Fitting a minibinder to an archaeal four-helix bundle

How does a small protein grip a helical surface where leucine and isoleucine lie among glutamates and polar side chains? It has to cover the greasy parts without leaving buried polar groups short of partners. That is the problem posed by our target, a four-helix bundle protein from an archaeon.

Target sequence: MQDFKSLLIWKKSFELNKKIYKITKHFPEEEIYGLTSQIRRSSISISSNIAEGCGRKTNKDFSNFLHNSFGSLKELECQILISESLNYISKEELEKIQTEISELTAMIIGLIKKITRTSNS

Starting binder, 94 residues: DKILKKILKKLEKEQKKGDFDNPNISKILLKEAKIVIKEVKKRSKDKDKDKDKDKEFLRRLKNLAKAIEDYGDKPKQRQLMLKALMVIIKEILQ

Modelled complex:
């Protein structure tokens, strides 16, 4: 079994989570139980699902957790678009986060395909 | 401004209703967002208005419309989308 901390997808998701917490620190107080908590929850779910998947013995279980991470990435993408539309983040910050989401999404989809293909072999 | 105030009243009614599990909410949000985009484009051709602010409103509205179009089938996001559209309209009307 491989330690999730050595996986590039986990490392990238962890860095994204740190960036999301830093950016949302300056969101208005009215968002504490709204957008701020929702976007932080989505961000945490990405890395925690990857880590839990790495602890599983079967590719089926691993794939299920990776699908959960993918779902959380889509939630995060929606939430950063909303955040920019509210002027809570700059267009530069939006573009950087969108690039990171796109890269991580592609890596997760690629891994799901790889472990699914191995089952068929 | 009259059209934007009508849209804002309609969105306030939907917010009070709180029926965000209804998938028709995303259709309403997308339709109203597109109307607001059209009104801001009309306004930006008027020499008496701040064109730089209107460019920013258009960018924000287009990003919100993309979010509604791509993620509007998610009930928990619809409330955030409605709030965001109302905030932008209120800023335009200032």
């Amino acid at each position: 079994m491989q330690d999730f901390k050595s996986l590039l997808i986990w490392k990238k998701s962890f860095e994204l989570n740190k960036k999301i917490y830093k950016i949302t620190k300056h969101f208005p107080e009215e968002e504490i139980y709204g957008l701020t908590s929702q976007i932080r929850r989505s961000s945490i779910s990405i890395s925690s699902n990857i880590a839990e998947g790495c602890g599983r013995k079967t590719n089926k279980d691993f794939s299920n957790f990776l699908h959960n991470s993918f779902g959380s990435l889509k939630e995060l993408e929606c939430q950063i678009l909303i955040s920019e539309s509210l002027n809570y983040i700059s267009k530069e910050e939006l573009e950087k986060i969108q690039t990171e989401i796109s890269e991580l999404t592609a890596m997760i989809i690629g891994l799901i395909k790889k472990i699914t293909r191995t089952s068929n072999s | 401004d009259k059209i934007l105030k009508k849209i804002l009243k309609k969105l306030e009614k939907e917010q009070k209703k709180g029926d965000f599990d209804n998938p028709n909410i995303s259709k309403i949000l997308l339709k109203e967002a597109k109307i607001v985009i059209k009104e801001v484009k009309k306004r930006s051709k008027d020499k008496d208005k701040d064109k730089d602010k209107d460019k920013e409103f258009l960018r924000r509205l287009k990003n919100l419309a993309k979010a509604i179009e791509d993620y509007g089938d998610k009930p928990k996001q619809r409330q955030l989308m409605l709030k965001a559209l109302m905030v932008i309209i209120k800023e335009i009307l200032q």

The complexes are computer models, so every binding outcome is a prediction rather than a measurement. Each candidate carries swaps in the binder and is compared with the parent sequence, the best design up to that point.

What happens with Leu80His/Ala84Leu? In the binder's fourth helix, Leu80 rests against target Leu35, Gln38 and Ile82, and Ala84 against target Leu86. The pair is predicted to destabilize the complex, and no reliable binding arrangement emerges. Histidine may be too polar for its neighbors, or leucine too large for alanine's space.

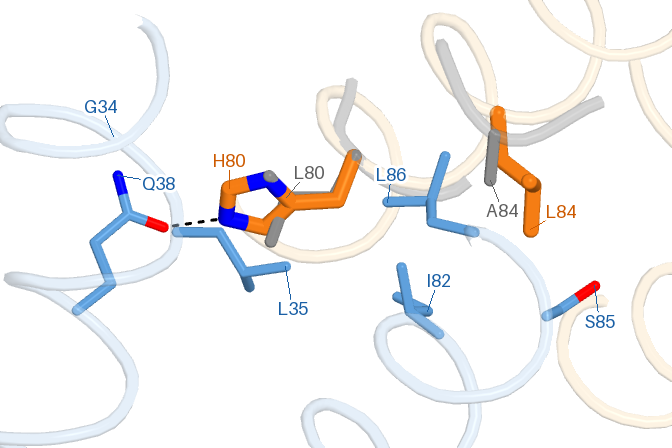
Leu80His/Ala84Leu near target Leu35, Gln38, Ile82 and Leu86, with old side chains gray, new ones orange and target residues blue. Each close-up shows one of several predicted models, with close polar atoms joined by dashes; the discussion ignores those that don't recur across predictions.

Can glutamine stand in for arginine, as in Arg60Gln? Arg60, in the third helix, hydrogen-bonds to the backbone of target Ser85 and lies against Ser85 and Asn87. The swap is predicted to be harmful, leaving the binder's placement uncertain. Shorter, neutral glutamine probably cannot reproduce arginine's hold on that backbone.

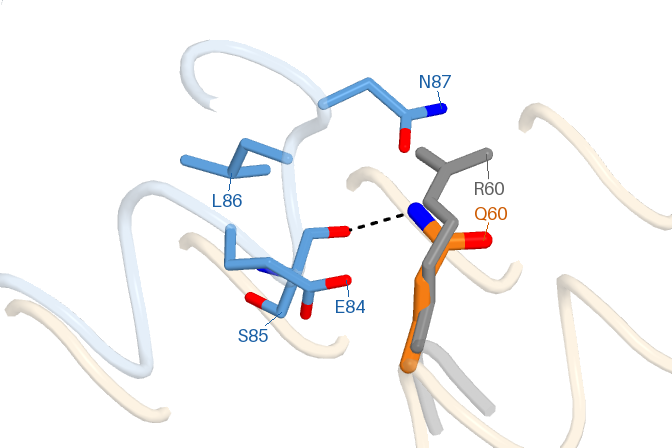
Arg60Gln beside target Glu84, Ser85, Leu86 and Asn87.

What about Leu80Tyr, replacing the leucine that meets target Leu35, Gln38 and Ile82? This is predicted to stabilize the complex. Tyrosine keeps those partners and also reaches target Gly34, where the lack of a side chain plausibly leaves room for a broad ring. This candidate becomes the parent sequence.

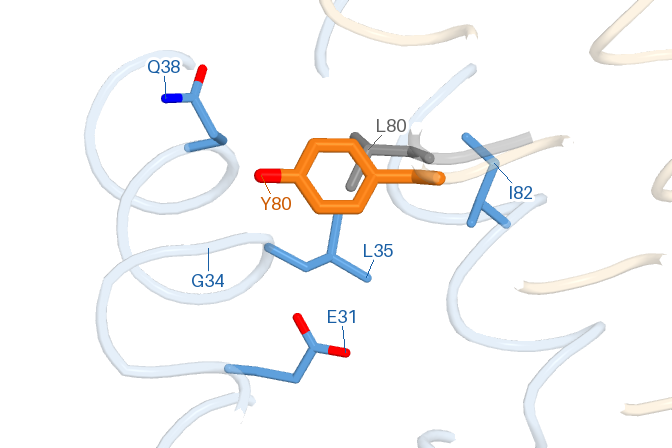
Leu80Tyr among target Glu31, Gly34, Leu35, Gln38 and Ile82.

Does Asp21Ala matter, in a binder loop with no lasting target contact? It is predicted to be harmless, with no gain. Alanine also stays clear of the target, and although binder Tyr71 loses some packing against target Glu77, the parent stands.

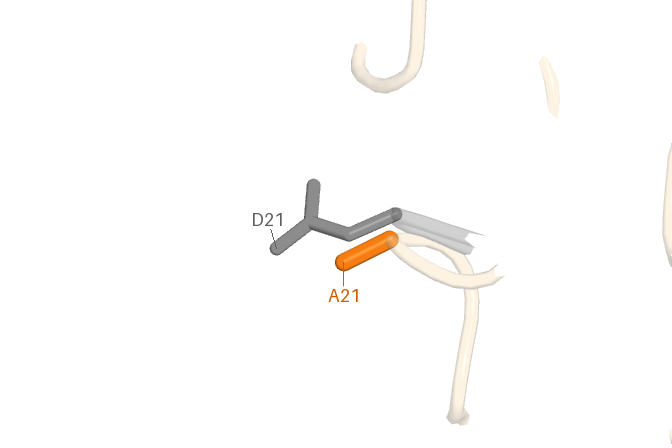
Asp21Ala, with no target residue close enough to draw.

Would a ring suit the third helix, where Leu64Tyr replaces a leucine that just grazes target Ser85? The prediction is a less stable complex. Tyrosine reaches no further, and despite new contacts elsewhere, including a salt bridge from binder Glu56 to target Lys91, binder Arg60 loses its packing on target Ser85 and Asn87, and binder Asn63 its hydrogen bond to target Glu84. The added bulk may unsettle its neighbors.

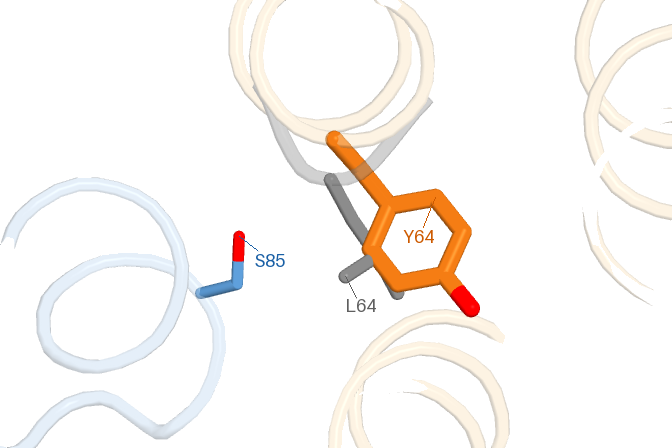
Leu64Tyr beside target Ser85.

How does Arg59Ala/Tyr71Ser fare? Arg59 forms a salt bridge with target Glu84 and touches Lys91, while Tyr71 covers target Lys74, Glu77 and Cys78, hydrogen-bonding to Glu77. The pair is predicted to be very harmful, and the model finds no dependable fit. Both ends of the third helix's contact strip are trimmed, so neither swap can be singled out.

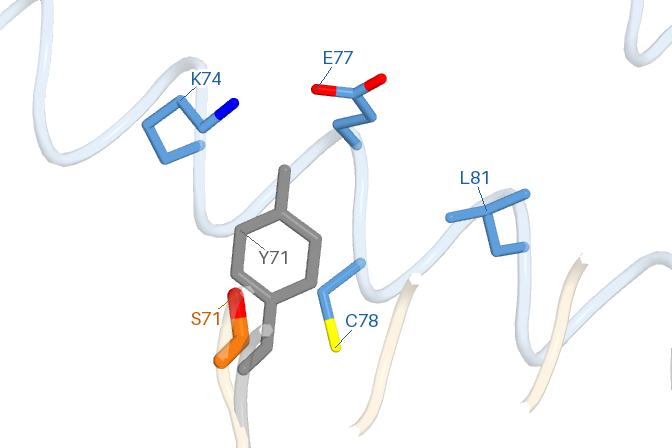
Tyr71Ser near target Lys74, Glu77, Cys78 and Leu81.

And Arg60Gln/Ala84Asp, changing the arginine on the target's Ser85 backbone and the alanine against its Leu86? This is predicted to destabilize the complex severely, with no convincing placement. The drop exceeds that of Arg60Gln in the earlier parent, hinting that a carboxylate against leucine adds its own cost.

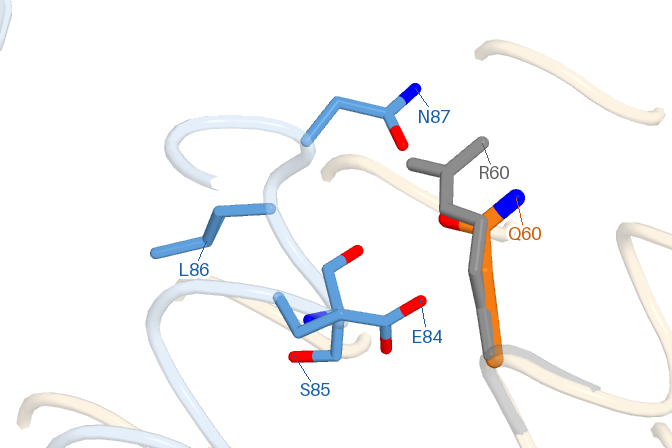
Arg60Gln, laid onto the parent's pose, near target Glu84, Ser85, Leu86 and Asn87.

What follows from Ser26Ala/Tyr71Gly? Ser26, in the second helix, has no regular target partner, whereas Tyr71 spans target Lys74, Glu77 and Cys78. Predicted stability is essentially unchanged, and the parent stays. Glycine only brushes target Cys78, though binder Lys66 now meets target Leu81. The ring thus looks dispensable, which shifts suspicion for the Arg59Ala/Tyr71Ser result toward the lost arginine.

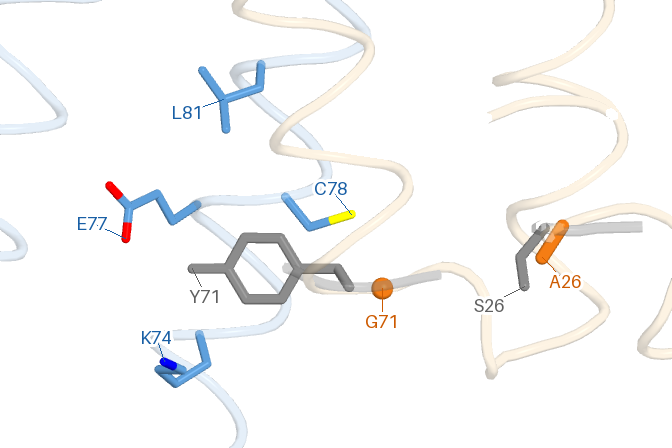
Tyr71Gly/Ser26Ala, with target Lys74, Glu77, Cys78 and Leu81.

How about Ile88Tyr, where the fourth helix leans on target Ser85? A large loss of stability is predicted, and the binder has no well-defined position. The long, rigid ring may not fit the space isoleucine fills.

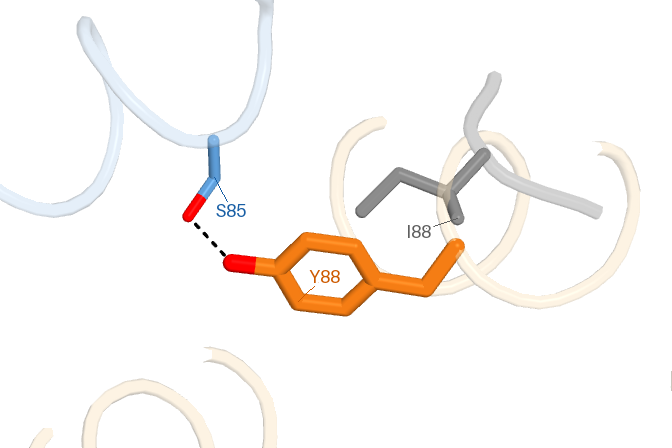
Ile88Tyr next to target Ser85.

What does Asn63Thr/Asp70Ile do to the third helix? Asn63 touches target Leu81 and hydrogen-bonds to Glu84, while Asp70 has no stable target contact. The pair is predicted to stabilize the complex greatly and becomes the parent sequence. Threonine keeps both interactions and adds target Ser85, and Ile70 stays off the target. Binder Tyr71 gains target Leu81, and binder Arg59 trades target Lys91 for a hydrogen bond to Asn87. Threonine's hydroxyl and methyl seem suited to this mixed surface, though removing an aspartate near an acidic target face could also contribute.

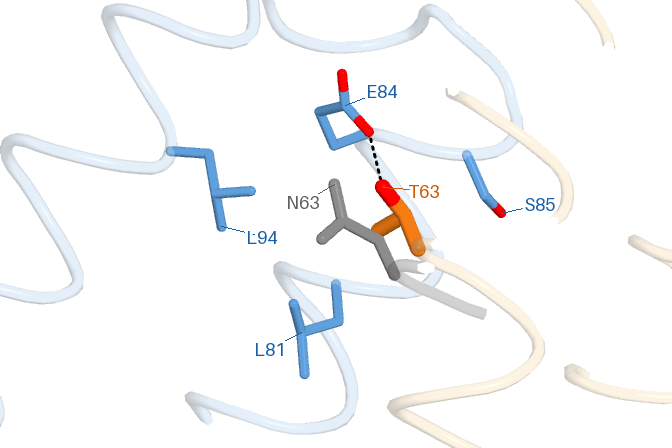
Asn63Thr with target Leu81, Glu84, Ser85 and Leu94.

Consider Arg60Tyr/Thr63Val: what happens when the hydrogen-bond partners of the target's Ser85 backbone and Glu84 both change? The swaps are predicted to be strongly harmful, and no trustworthy complex forms. Valine has threonine's shape without its hydroxyl, and tyrosine lacks arginine's charge and flexibility, so either could be responsible.

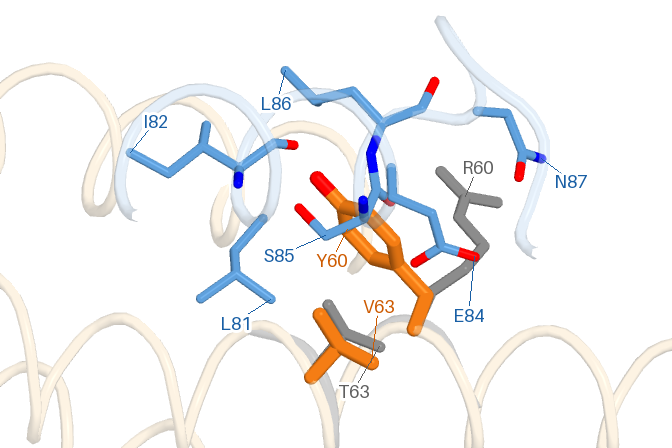
Arg60Tyr/Thr63Val, laid onto the parent's pose, near target Leu81, Glu84, Ser85 and Asn87.

Do the conservative swaps Lys83Arg/Val87Ile register? In the fourth helix, Lys83 pairs with target Glu31, and Val87 sits against target Leu86. They are predicted to be helpful, giving a new parent sequence. The partners stay the same, so the contacts alone do not explain the gain. Arginine may hold the carboxylate better, or isoleucine may cover the leucine more fully.

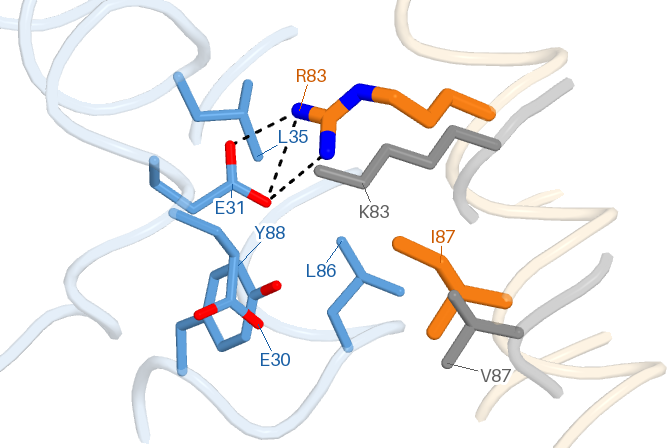
Lys83Arg/Val87Ile near target Glu30, Glu31, Leu35, Leu86 and Tyr88.

What of Ser44Ala/Glu56Asp? Ser44, in the second helix, is off the interface, and Glu56, in the third, skims target Asn87. The pair is predicted to be neutral and is not kept. Asp56 gains a hydrogen bond to target Asn87, but a bond at the rim may do little more than replace one to water.

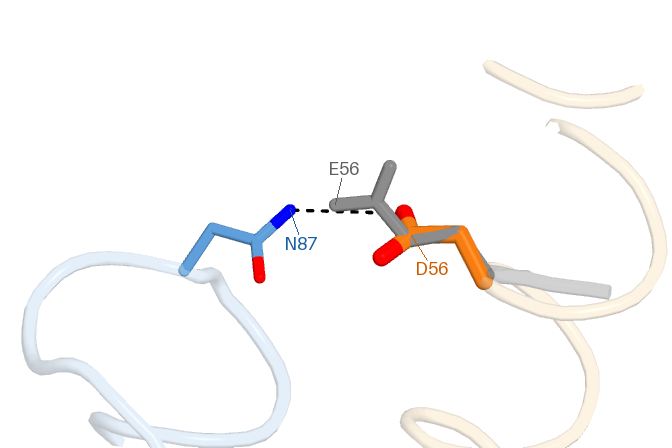
Glu56Asp beside target Asn87.

Does Asp21Ala/Lys74Ser shift anything? Both lie in binder loops, Asp21 away from the target and Lys74 scarcely reaching the target's own Lys74. No real change is predicted, so the parent remains. Neither new residue holds a target contact, and there was probably little to lose.

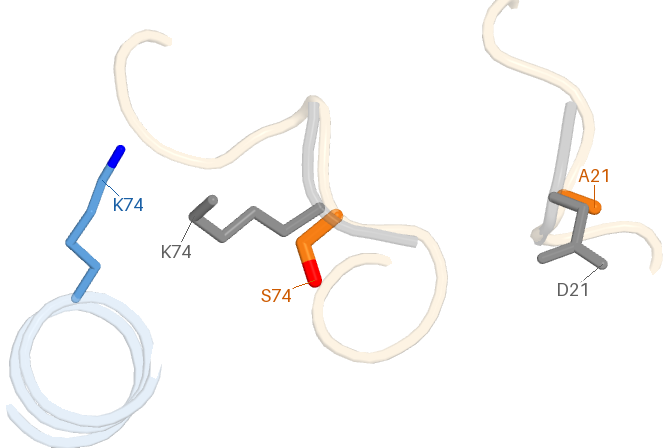
Lys74Ser/Asp21Ala, with the target's Lys74.

Where does Thr63Ala/Arg83Lys lead? Thr63 contacts target Leu81 and Ser85 and hydrogen-bonds to Glu84, while Arg83 pairs with target Glu31. The complex is predicted to be much less stable. Lysine keeps the salt bridge, but alanine loses the hydrogen bond and target Leu81, only grazing Glu84 and Ser85. That makes position 63 the likelier cause, without proving it.

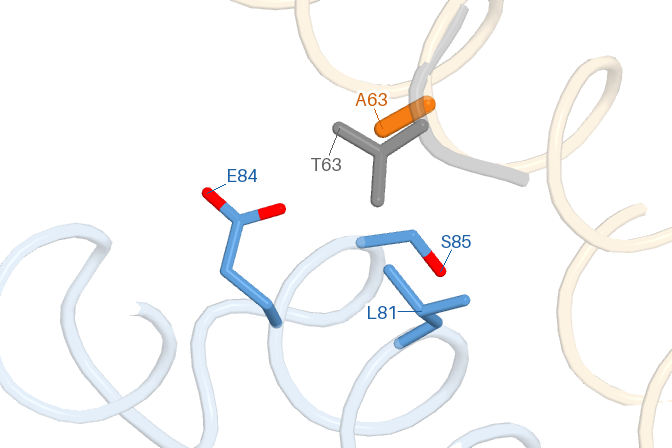
Thr63Ala near target Leu81, Glu84 and Ser85.

What would you expect from Glu69Lys/Gln77Ile? Glu69, in the third helix, has no consistent target contact, while Gln77, in the fourth, touches target Cys78 and Gln79 and hydrogen-bonds to the latter. The pair is predicted to destabilize the complex sharply. Isoleucine meets target Cys78 and Ile82 but gives up Gln79, and Lys69 finds no partner. The lost hydrogen bond may matter, as may the charge reversal.

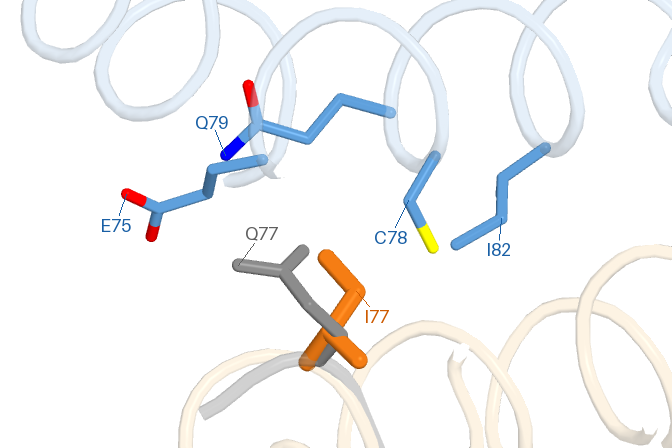
Gln77Ile among target Glu75, Cys78, Gln79 and Ile82.

And Glu69Lys/Met81Ala, joining that charge reversal to a swap of the fourth-helix methionine resting on target Ile82? This is predicted to be harmful. Lys69 again has no target partner, alanine hardly reaches Ile82, and binder Gln77 loses its packing against target Gln79. Lost nonpolar cover is a plausible reason, but Glu69Lys is never tested alone and could contribute to both declines.

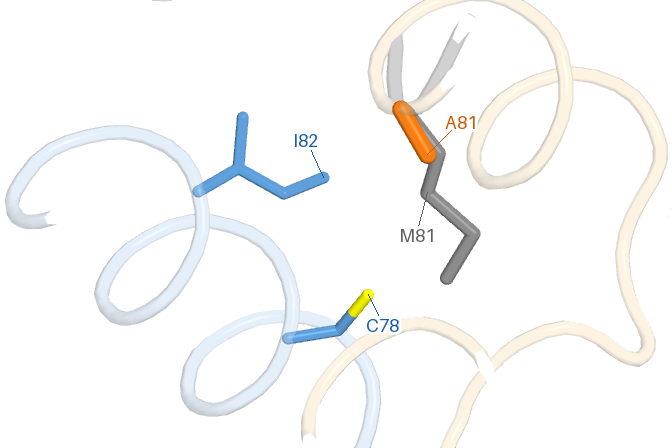
Met81Ala near target Cys78 and Ile82.

The best design overall carries Asn63Thr/Asp70Ile/Leu80Tyr/Lys83Arg/Val87Ile. It is predicted to form a far more stable complex than the starting binder, with a confidently modeled interface.

Final sequence: DKILKKILKKLEKEQKKGDFDNPNISKILLKEAKIVIKEVKKRSKDKDKDKDKDKEFLRRLKTLAKAIEIYGDKPKQRQYMLRALMIIIKEILQ

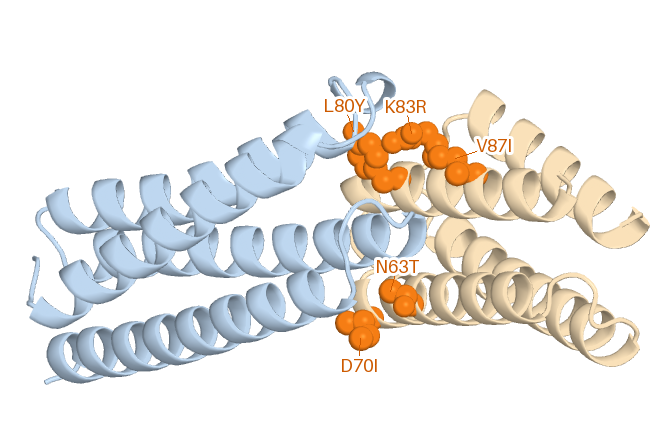
The whole final complex, target pale blue and binder pale orange, with side chains that differ from the start as orange spheres.

So what does this target want? On the binder's third helix, the predictions favor arginine at 60 for the target's Ser85 backbone, probably arginine at 59 for target Glu84 and Asn87, and threonine at 63 to combine packing with a hydrogen bond, accompanied by Ile70. Binder Tyr71 makes many contacts yet appears replaceable.

On the fourth helix, they favor tyrosine at 80 over target Gly34, Leu35 and Gln38, and isoleucine at 88 against target Ser85. With less certainty, since these were changed only in pairs, they favor glutamine at 77 for target Gln79, methionine at 81 for target Ile82, arginine at 83 for target Glu31, and alanine at 84 and isoleucine at 87 around target Leu86.

They argue against tyrosine at binder positions 64 and 88, and against losing Arg60. Bulk or charge at 84, removing the hydroxyl at 63 and lysine at 69 are also suspect, while the swaps tried in the binder's loops and second helix bring no predicted benefit.